The target is a bacterial HicA family toxin from a type II toxin-antitoxin system.

Target sequence: MPKAVEMWLWLEFLKAQGLVYIRTHASHDIYDRPDNSLLRNITVRPNKDDEVPMTHMKTSLQTLGLQMKDFTEWQKQRGKGNKKKKVVQPEKKATDSE

Starting minibinder sequence: PLYQELLGAWAEGDVELFRDIAKEASADTLAQVLAYIEEQGPTDAMSERQYQYIVALARRALRERLQ

Co-folded model of the target and the binder:
Amino acid sequence: MPKAVEMWLWLEFLKAQGLVYIRTHASHDIYDRPDNSLLRNITVRPNKDDEVPMTHMKTSLQTLGLQMKDFTEWQKQRGKGNKKKKVVQPEKKATDSE
Amino acid sequence: PLYQELLGAWAEGDVELFRDIAKEASADTLAQVLAYIEEQGPTDAMSERQYQYIVALARRALRERLQ
Repeated sequence: MPKAVEMWLWLEFLKAQGLVYIRTHASHDIYDRPDNSLLRNITVRPNKDDEVPMTHMKTSLQTLGLQMKDFTEWQKQRGKGNKKKKVVQPEKKATDSE
Repeated sequence: PLYQELLGAWAEGDVELFRDIAKEASADTLAQVLAYIEEQGPTDAMSERQYQYIVALARRALRERLQ
């Protein structure tokens, strides 16, 4: 099991904490709570397959008032639920209209 | 607002992002950010060098805004 956390998984965690996208600046997607209550915003790089630096994860967890164990516990619970998500049905696929 | 974005970039030691956001920030915003980060000092997530460089960037940007 890789120790690295990819950006897409990290972003999923941030959204689970109630964060919403605010805007993009200089190739950083910026997140806050809907009421703009975070002391400092949390940034995410757009390449979803990139590894998230551990220092960025720790900094963001501090901003949220959380610890790394909160992420790892969430990840464990997500893994259980993820096995059940195979029932996802039709998506609005990109149109083939040409 | 840009205040929270600048604090986010500072907290991660992201010099390039901090510089880019600071270009958009008002003198008032830069002054508030500078006062906050000088009061806090470096965080565990950044080196002393990164901290000093970000402080210098904020001071330079503020000076340029006040001209």

All structures and binding changes described here are computer predictions, not laboratory measurements.

What happens when the starting binder takes E12P and D14E together? The prediction is essentially unchanged, and neither substitution is kept. Pro12 still rests against the target's His56 but lacks Glu12's hydrogen bond to Thr43. Glu14, in a loop, only grazes the target's His28 and Arg45, where Asp14 made a hydrogen bond and a salt bridge. These polar contacts appear dispensable here.

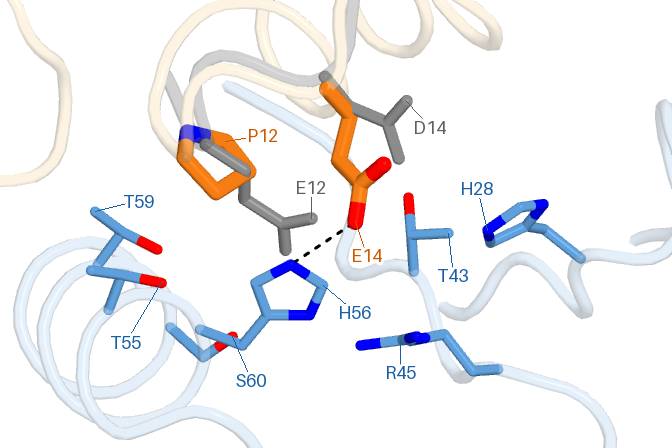
E12P and D14E near the target's His28, Thr43, Arg45 and His56, with old side chains gray, new ones orange and target residues blue. In every panel, a dashed line is a polar contact in that particular model; some don't hold up in repeat predictions, and the text doesn't count them.

How do Q4K and E12N, both in the first helix, fare? The pair comes out ahead in the prediction and gives the best design so far. Lys4 turns Gln4's hydrogen bond with the target's Asp32 into a salt bridge, keeps the bonds to the backbone of Asn36, Leu38 and Asn41, and lies along Leu39 and Arg40. Asn12 stays against the target's His56 and hydrogen-bonds to Thr59 instead of Thr43. Either substitution could be responsible.

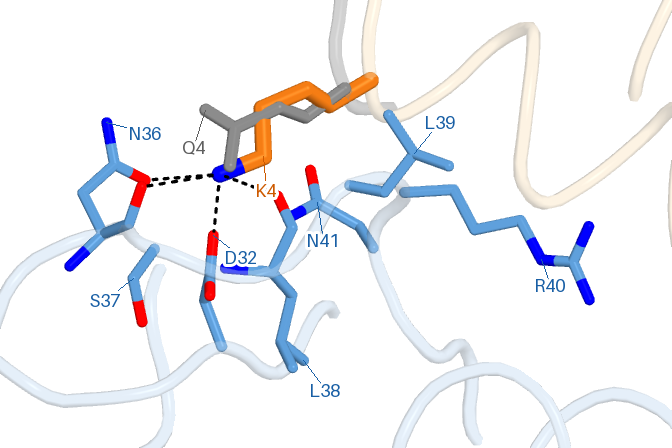
Q4K beside the target's Asp32 and residues Asn36 to Asn41.

What about prolines in the binder's loops, D14P and D44P? They are predicted to destabilize the complex severely and are dropped. Both aspartates were by now only skimming the target. Pro14 leans on the target's His28, Pro44 brushes Thr55 and Gln62, and some contacts of the first helix shift. Proline may constrain a loop unfavorably, but the damage cannot be assigned to either position.

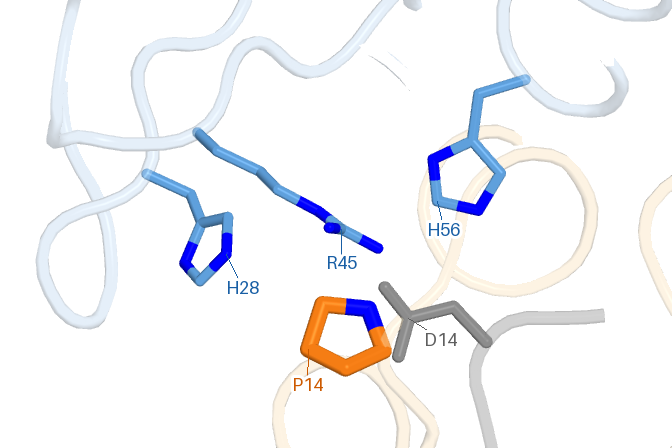
D14P near the target's His28, Arg45 and His56.

Does K4R change anything? It is predicted to bind worse, so Lys4 stays. Arginine keeps the salt bridge to the target's Asp32 and the backbone bonds, but loses the hydrogen bond to Asn36's side chain. Its bulkier tip may fit this site poorly, although the contacts do not settle the cause.

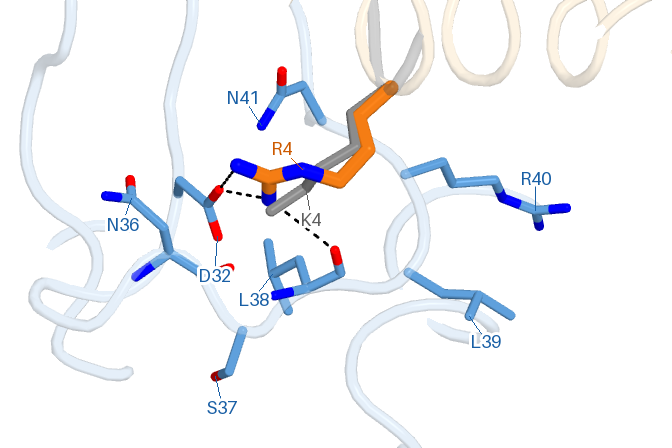
K4R with the target's Asp32, Asn36, Leu39 and Arg40.

What does A11D do in the first helix? It comes out behind in the prediction and is discarded. Ala11 sits against the target's Arg40 and Thr59, and aspartate keeps those contacts while adding a salt bridge to Arg40. Stripping water from a charged group in a snug spot may cost more than the bridge returns.

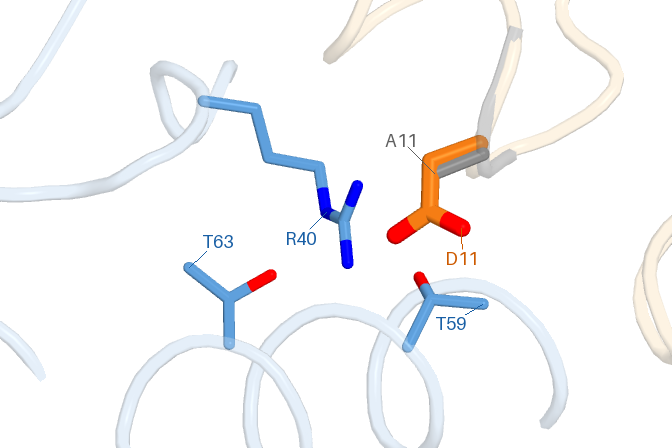
A11D beside the target's Arg40, Thr59 and Thr63.

How does R59K, in the binder's fourth helix, compare? It is predicted to be harmless but no improvement, and is not kept. Neither side chain makes lasting contact with the target, which probably explains the indifference.

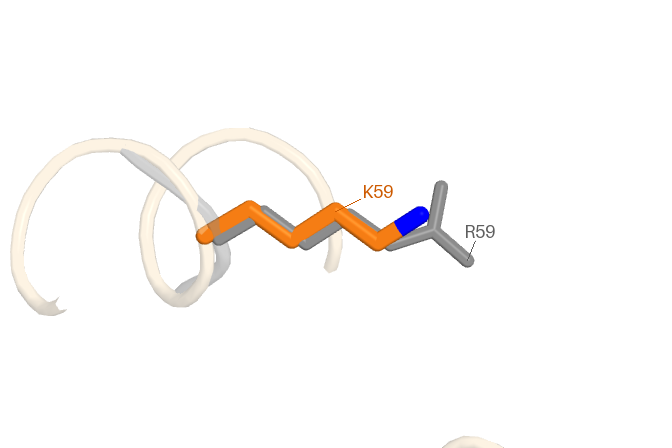
R59K, with no target residue close enough to be drawn.

What follows from L17F in the second helix? The substitution is predicted to stabilize the complex, and this becomes the best design so far. Leu17 rested on the target's His28 alone, whereas Phe17 spreads across Ala26, His28, Ile30 and Thr43. The broad aromatic ring seems to cover this patch more fully. The binder's Asp14 also regains its hydrogen bond to His28.

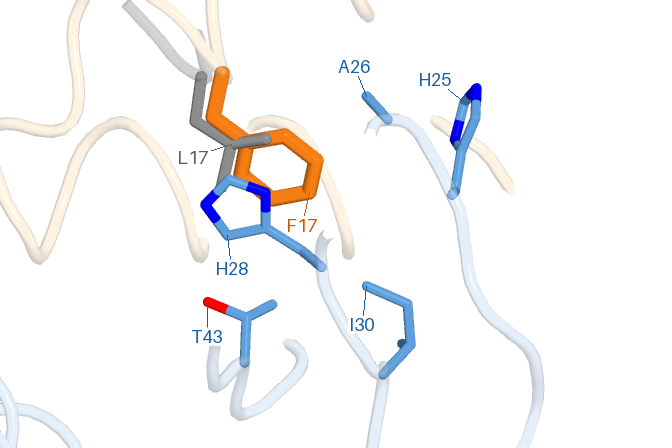
L17F among the target's Ala26, His28, Ile30 and Thr43.

And K4H? Predicted binding stays about level, and Lys4 is retained. Histidine gives up the salt bridge to the target's Asp32 and the bonds to Asn36 and Leu38, while keeping contact with Leu39 and Arg40 and the backbone-to-backbone bond with Asn41. The lysine's polar network evidently matters less than its appearance suggests.

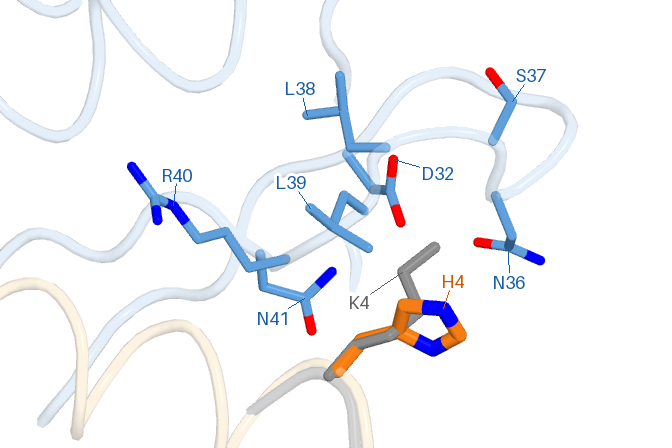
K4H near the target's Asp32, Leu39, Arg40 and Asn41.

What is the effect of A11E? The design is predicted to bind far worse, so Ala11 remains. Where alanine simply rested on the target's Arg40, glutamate adds a salt bridge to it, touches Thr59 and hydrogen-bonds to Thr63. As with aspartate, extra contacts accompany a poorer result, suggesting that this spot accommodates a small, uncharged side chain better than an acid.

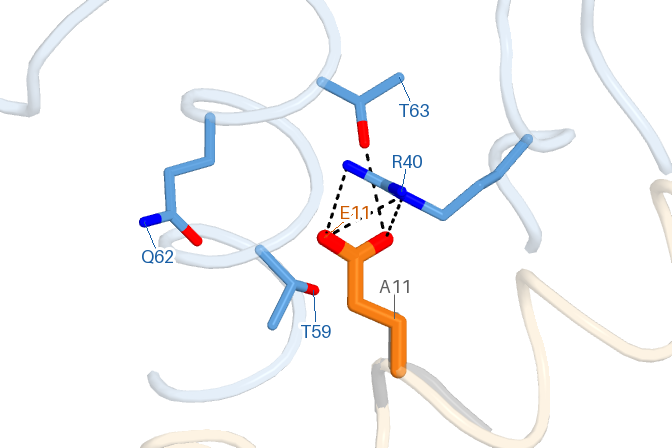
A11E with the target's Arg40, Thr59 and Thr63.

How do E5A and D44W fare together? They fall far behind in the prediction and are both dropped. Glu5, in the first helix, made a salt bridge to the target's Arg23, hydrogen-bonded to His25 and lay against Ile30. Ala5 loses all of this, making only a backbone bond to Asn41. Trp44 merely grazes the target's Lys58 and Gln62, where Asp44 had no lasting contact. Losing Glu5 is a plausible cause, but the tryptophan may contribute.

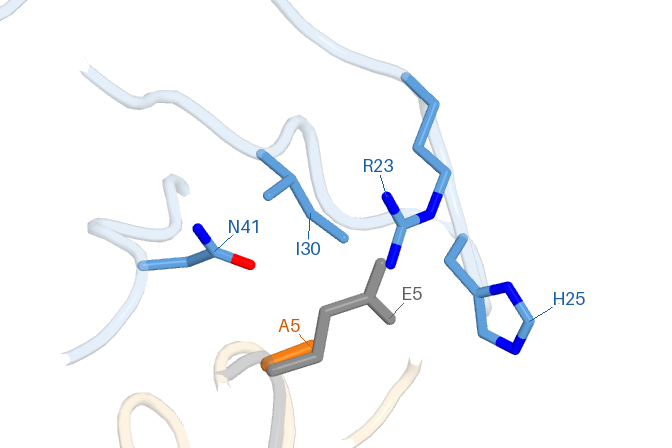
E5A near the target's Arg23, His25, Ile30 and Asn41.

What about D44L on its own? It is predicted to be helpful and joins the best design so far. Unlike the unengaged aspartate, Leu44 settles against Thr55, Lys58 and Thr59 on a target helix. The threonine methyl groups and the lysine's hydrocarbon stem probably offer a nonpolar surface that suits leucine.

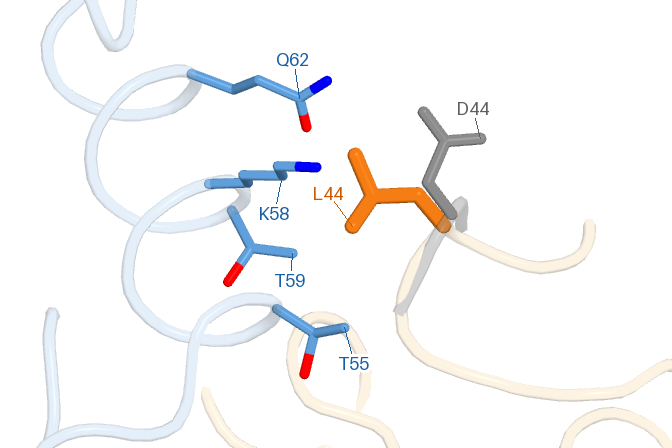
D44L beside the target's Thr55, Lys58, Thr59 and Gln62.

What happens with E5R? The substitution is predicted to be very harmful, and Glu5 stays. Arginine still hydrogen-bonds to the target's His25 and touches Ile30, but it replaces the salt bridge to Arg23 with a close approach of like charges. Lost attraction and added repulsion are the likely explanation.

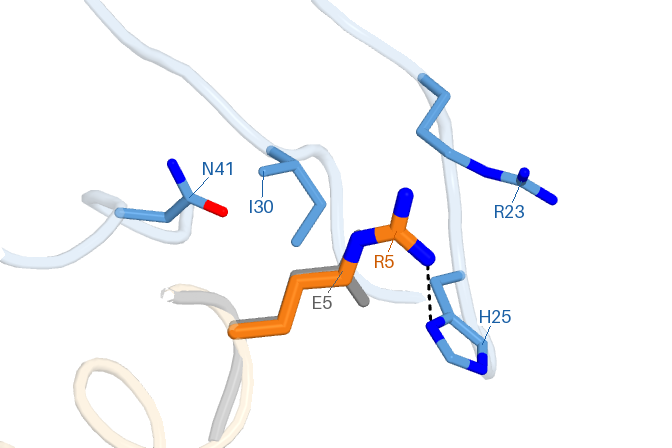
E5R with the target's Arg23, His25 and Ile30.

How does K4S compare? It makes little difference to the prediction and is not adopted. Serine loses the salt bridge to the target's Asp32, but hydrogen-bonds to the backbone of Leu38 and Leu39 and keeps the main-chain bond to Asn41. The binder's Leu7 and Tyr36 now touch the target's Leu39, perhaps compensating. Again, a positive charge at position 4 looks optional.

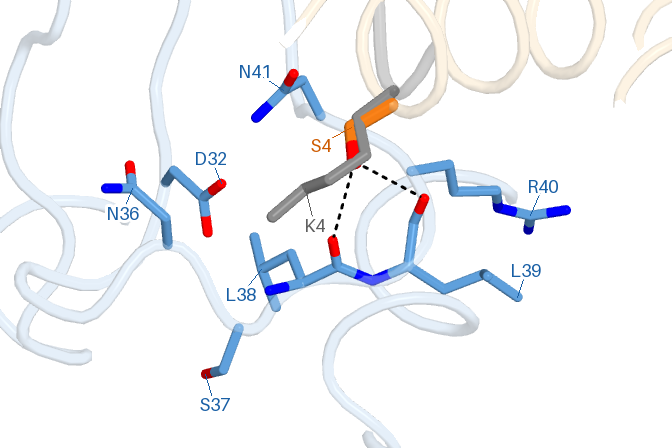
K4S near the target's Asp32, Leu38, Leu39 and Asn41.

What does F17L do? Returning to leucine is predicted to weaken binding, so Phe17 is kept. Leu17 reaches the target's His28 and Thr43 but not Ala26 or Ile30, and the binder's Asp14 loses its hydrogen bond to His28. This supports the idea that the ring's wider coverage matters.

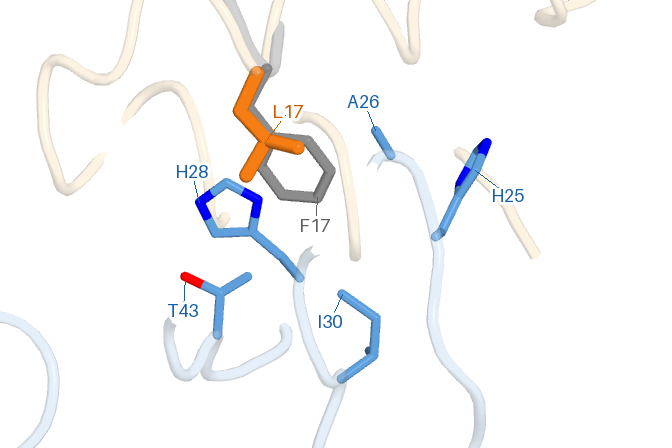
F17L among the target's Ala26, His28, Ile30 and Thr43.

And Y36M, in the binder's third helix? The design comes out about even in the prediction, and Tyr36 stays. Neither residue engages the target consistently, so there seems to be little to gain or lose.

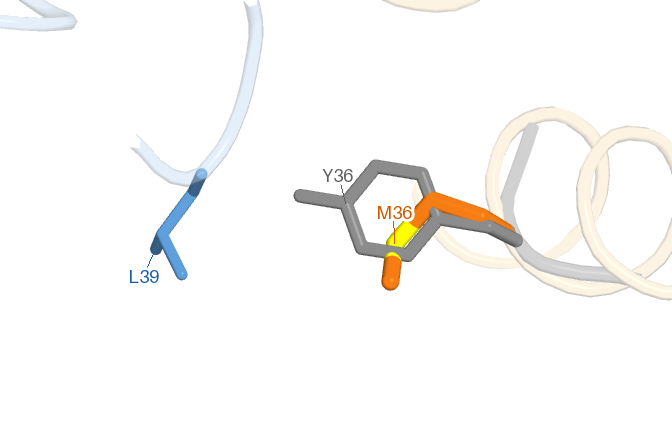
Y36M near the target's Leu39.

What is the result of G8P in the first helix? It is predicted to destabilize the complex and is discarded. Gly8 only skims the target's Arg40 and Asn41, while proline presses against both and against Thr43. The binder's Lys4 loses a hydrogen bond to Asn36, Ala11 leaves Arg40 and Phe17 leaves Ile30. Proline may bend the helix or crowd the interface, displacing its neighbors.

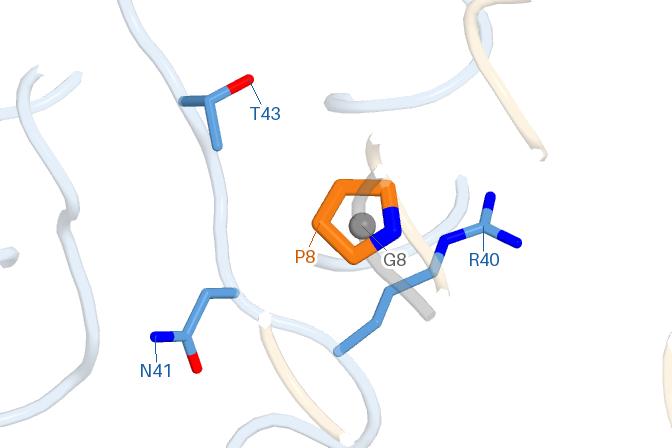
G8P beside the target's Arg40, Asn41 and Thr43.

The best design overall carries Q4K, E12N, L17F and D44L. It is predicted to bind far better than the starting design, with a confidently modelled interface.

Final sequence: PLYKELLGAWANGDVEFFRDIAKEASADTLAQVLAYIEEQGPTLAMSERQYQYIVALARRALRERLQ

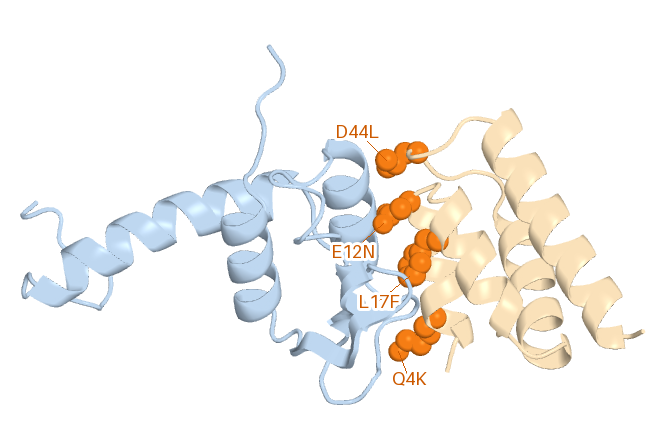
The whole final complex, with the target pale blue, the binder pale orange and the side chains that differ from the start as orange spheres.

For this target, the predictions favor an acid at binder position 5 facing Arg23, an aromatic ring at 17 covering Ala26, His28, Ile30 and Thr43, and leucine at 44 against Thr55, Lys58 and Thr59. They also favor small residues, Gly8 and Ala11, where the first helix passes the target's Arg40. Position 4 holds a backbone bond to the target's Asn41 and accepts lysine, histidine or serine. Asn12 meets the target's His56 and Thr59, though its benefit was never separated from that of Lys4. The predictions argue against arginine at 4 or 5, acids at 11, proline at 8, and prolines at 14 and 44 together. Here an added salt bridge does not guarantee better predicted binding, and the clearest single gains come from fitting nonpolar side chains to the target's surface.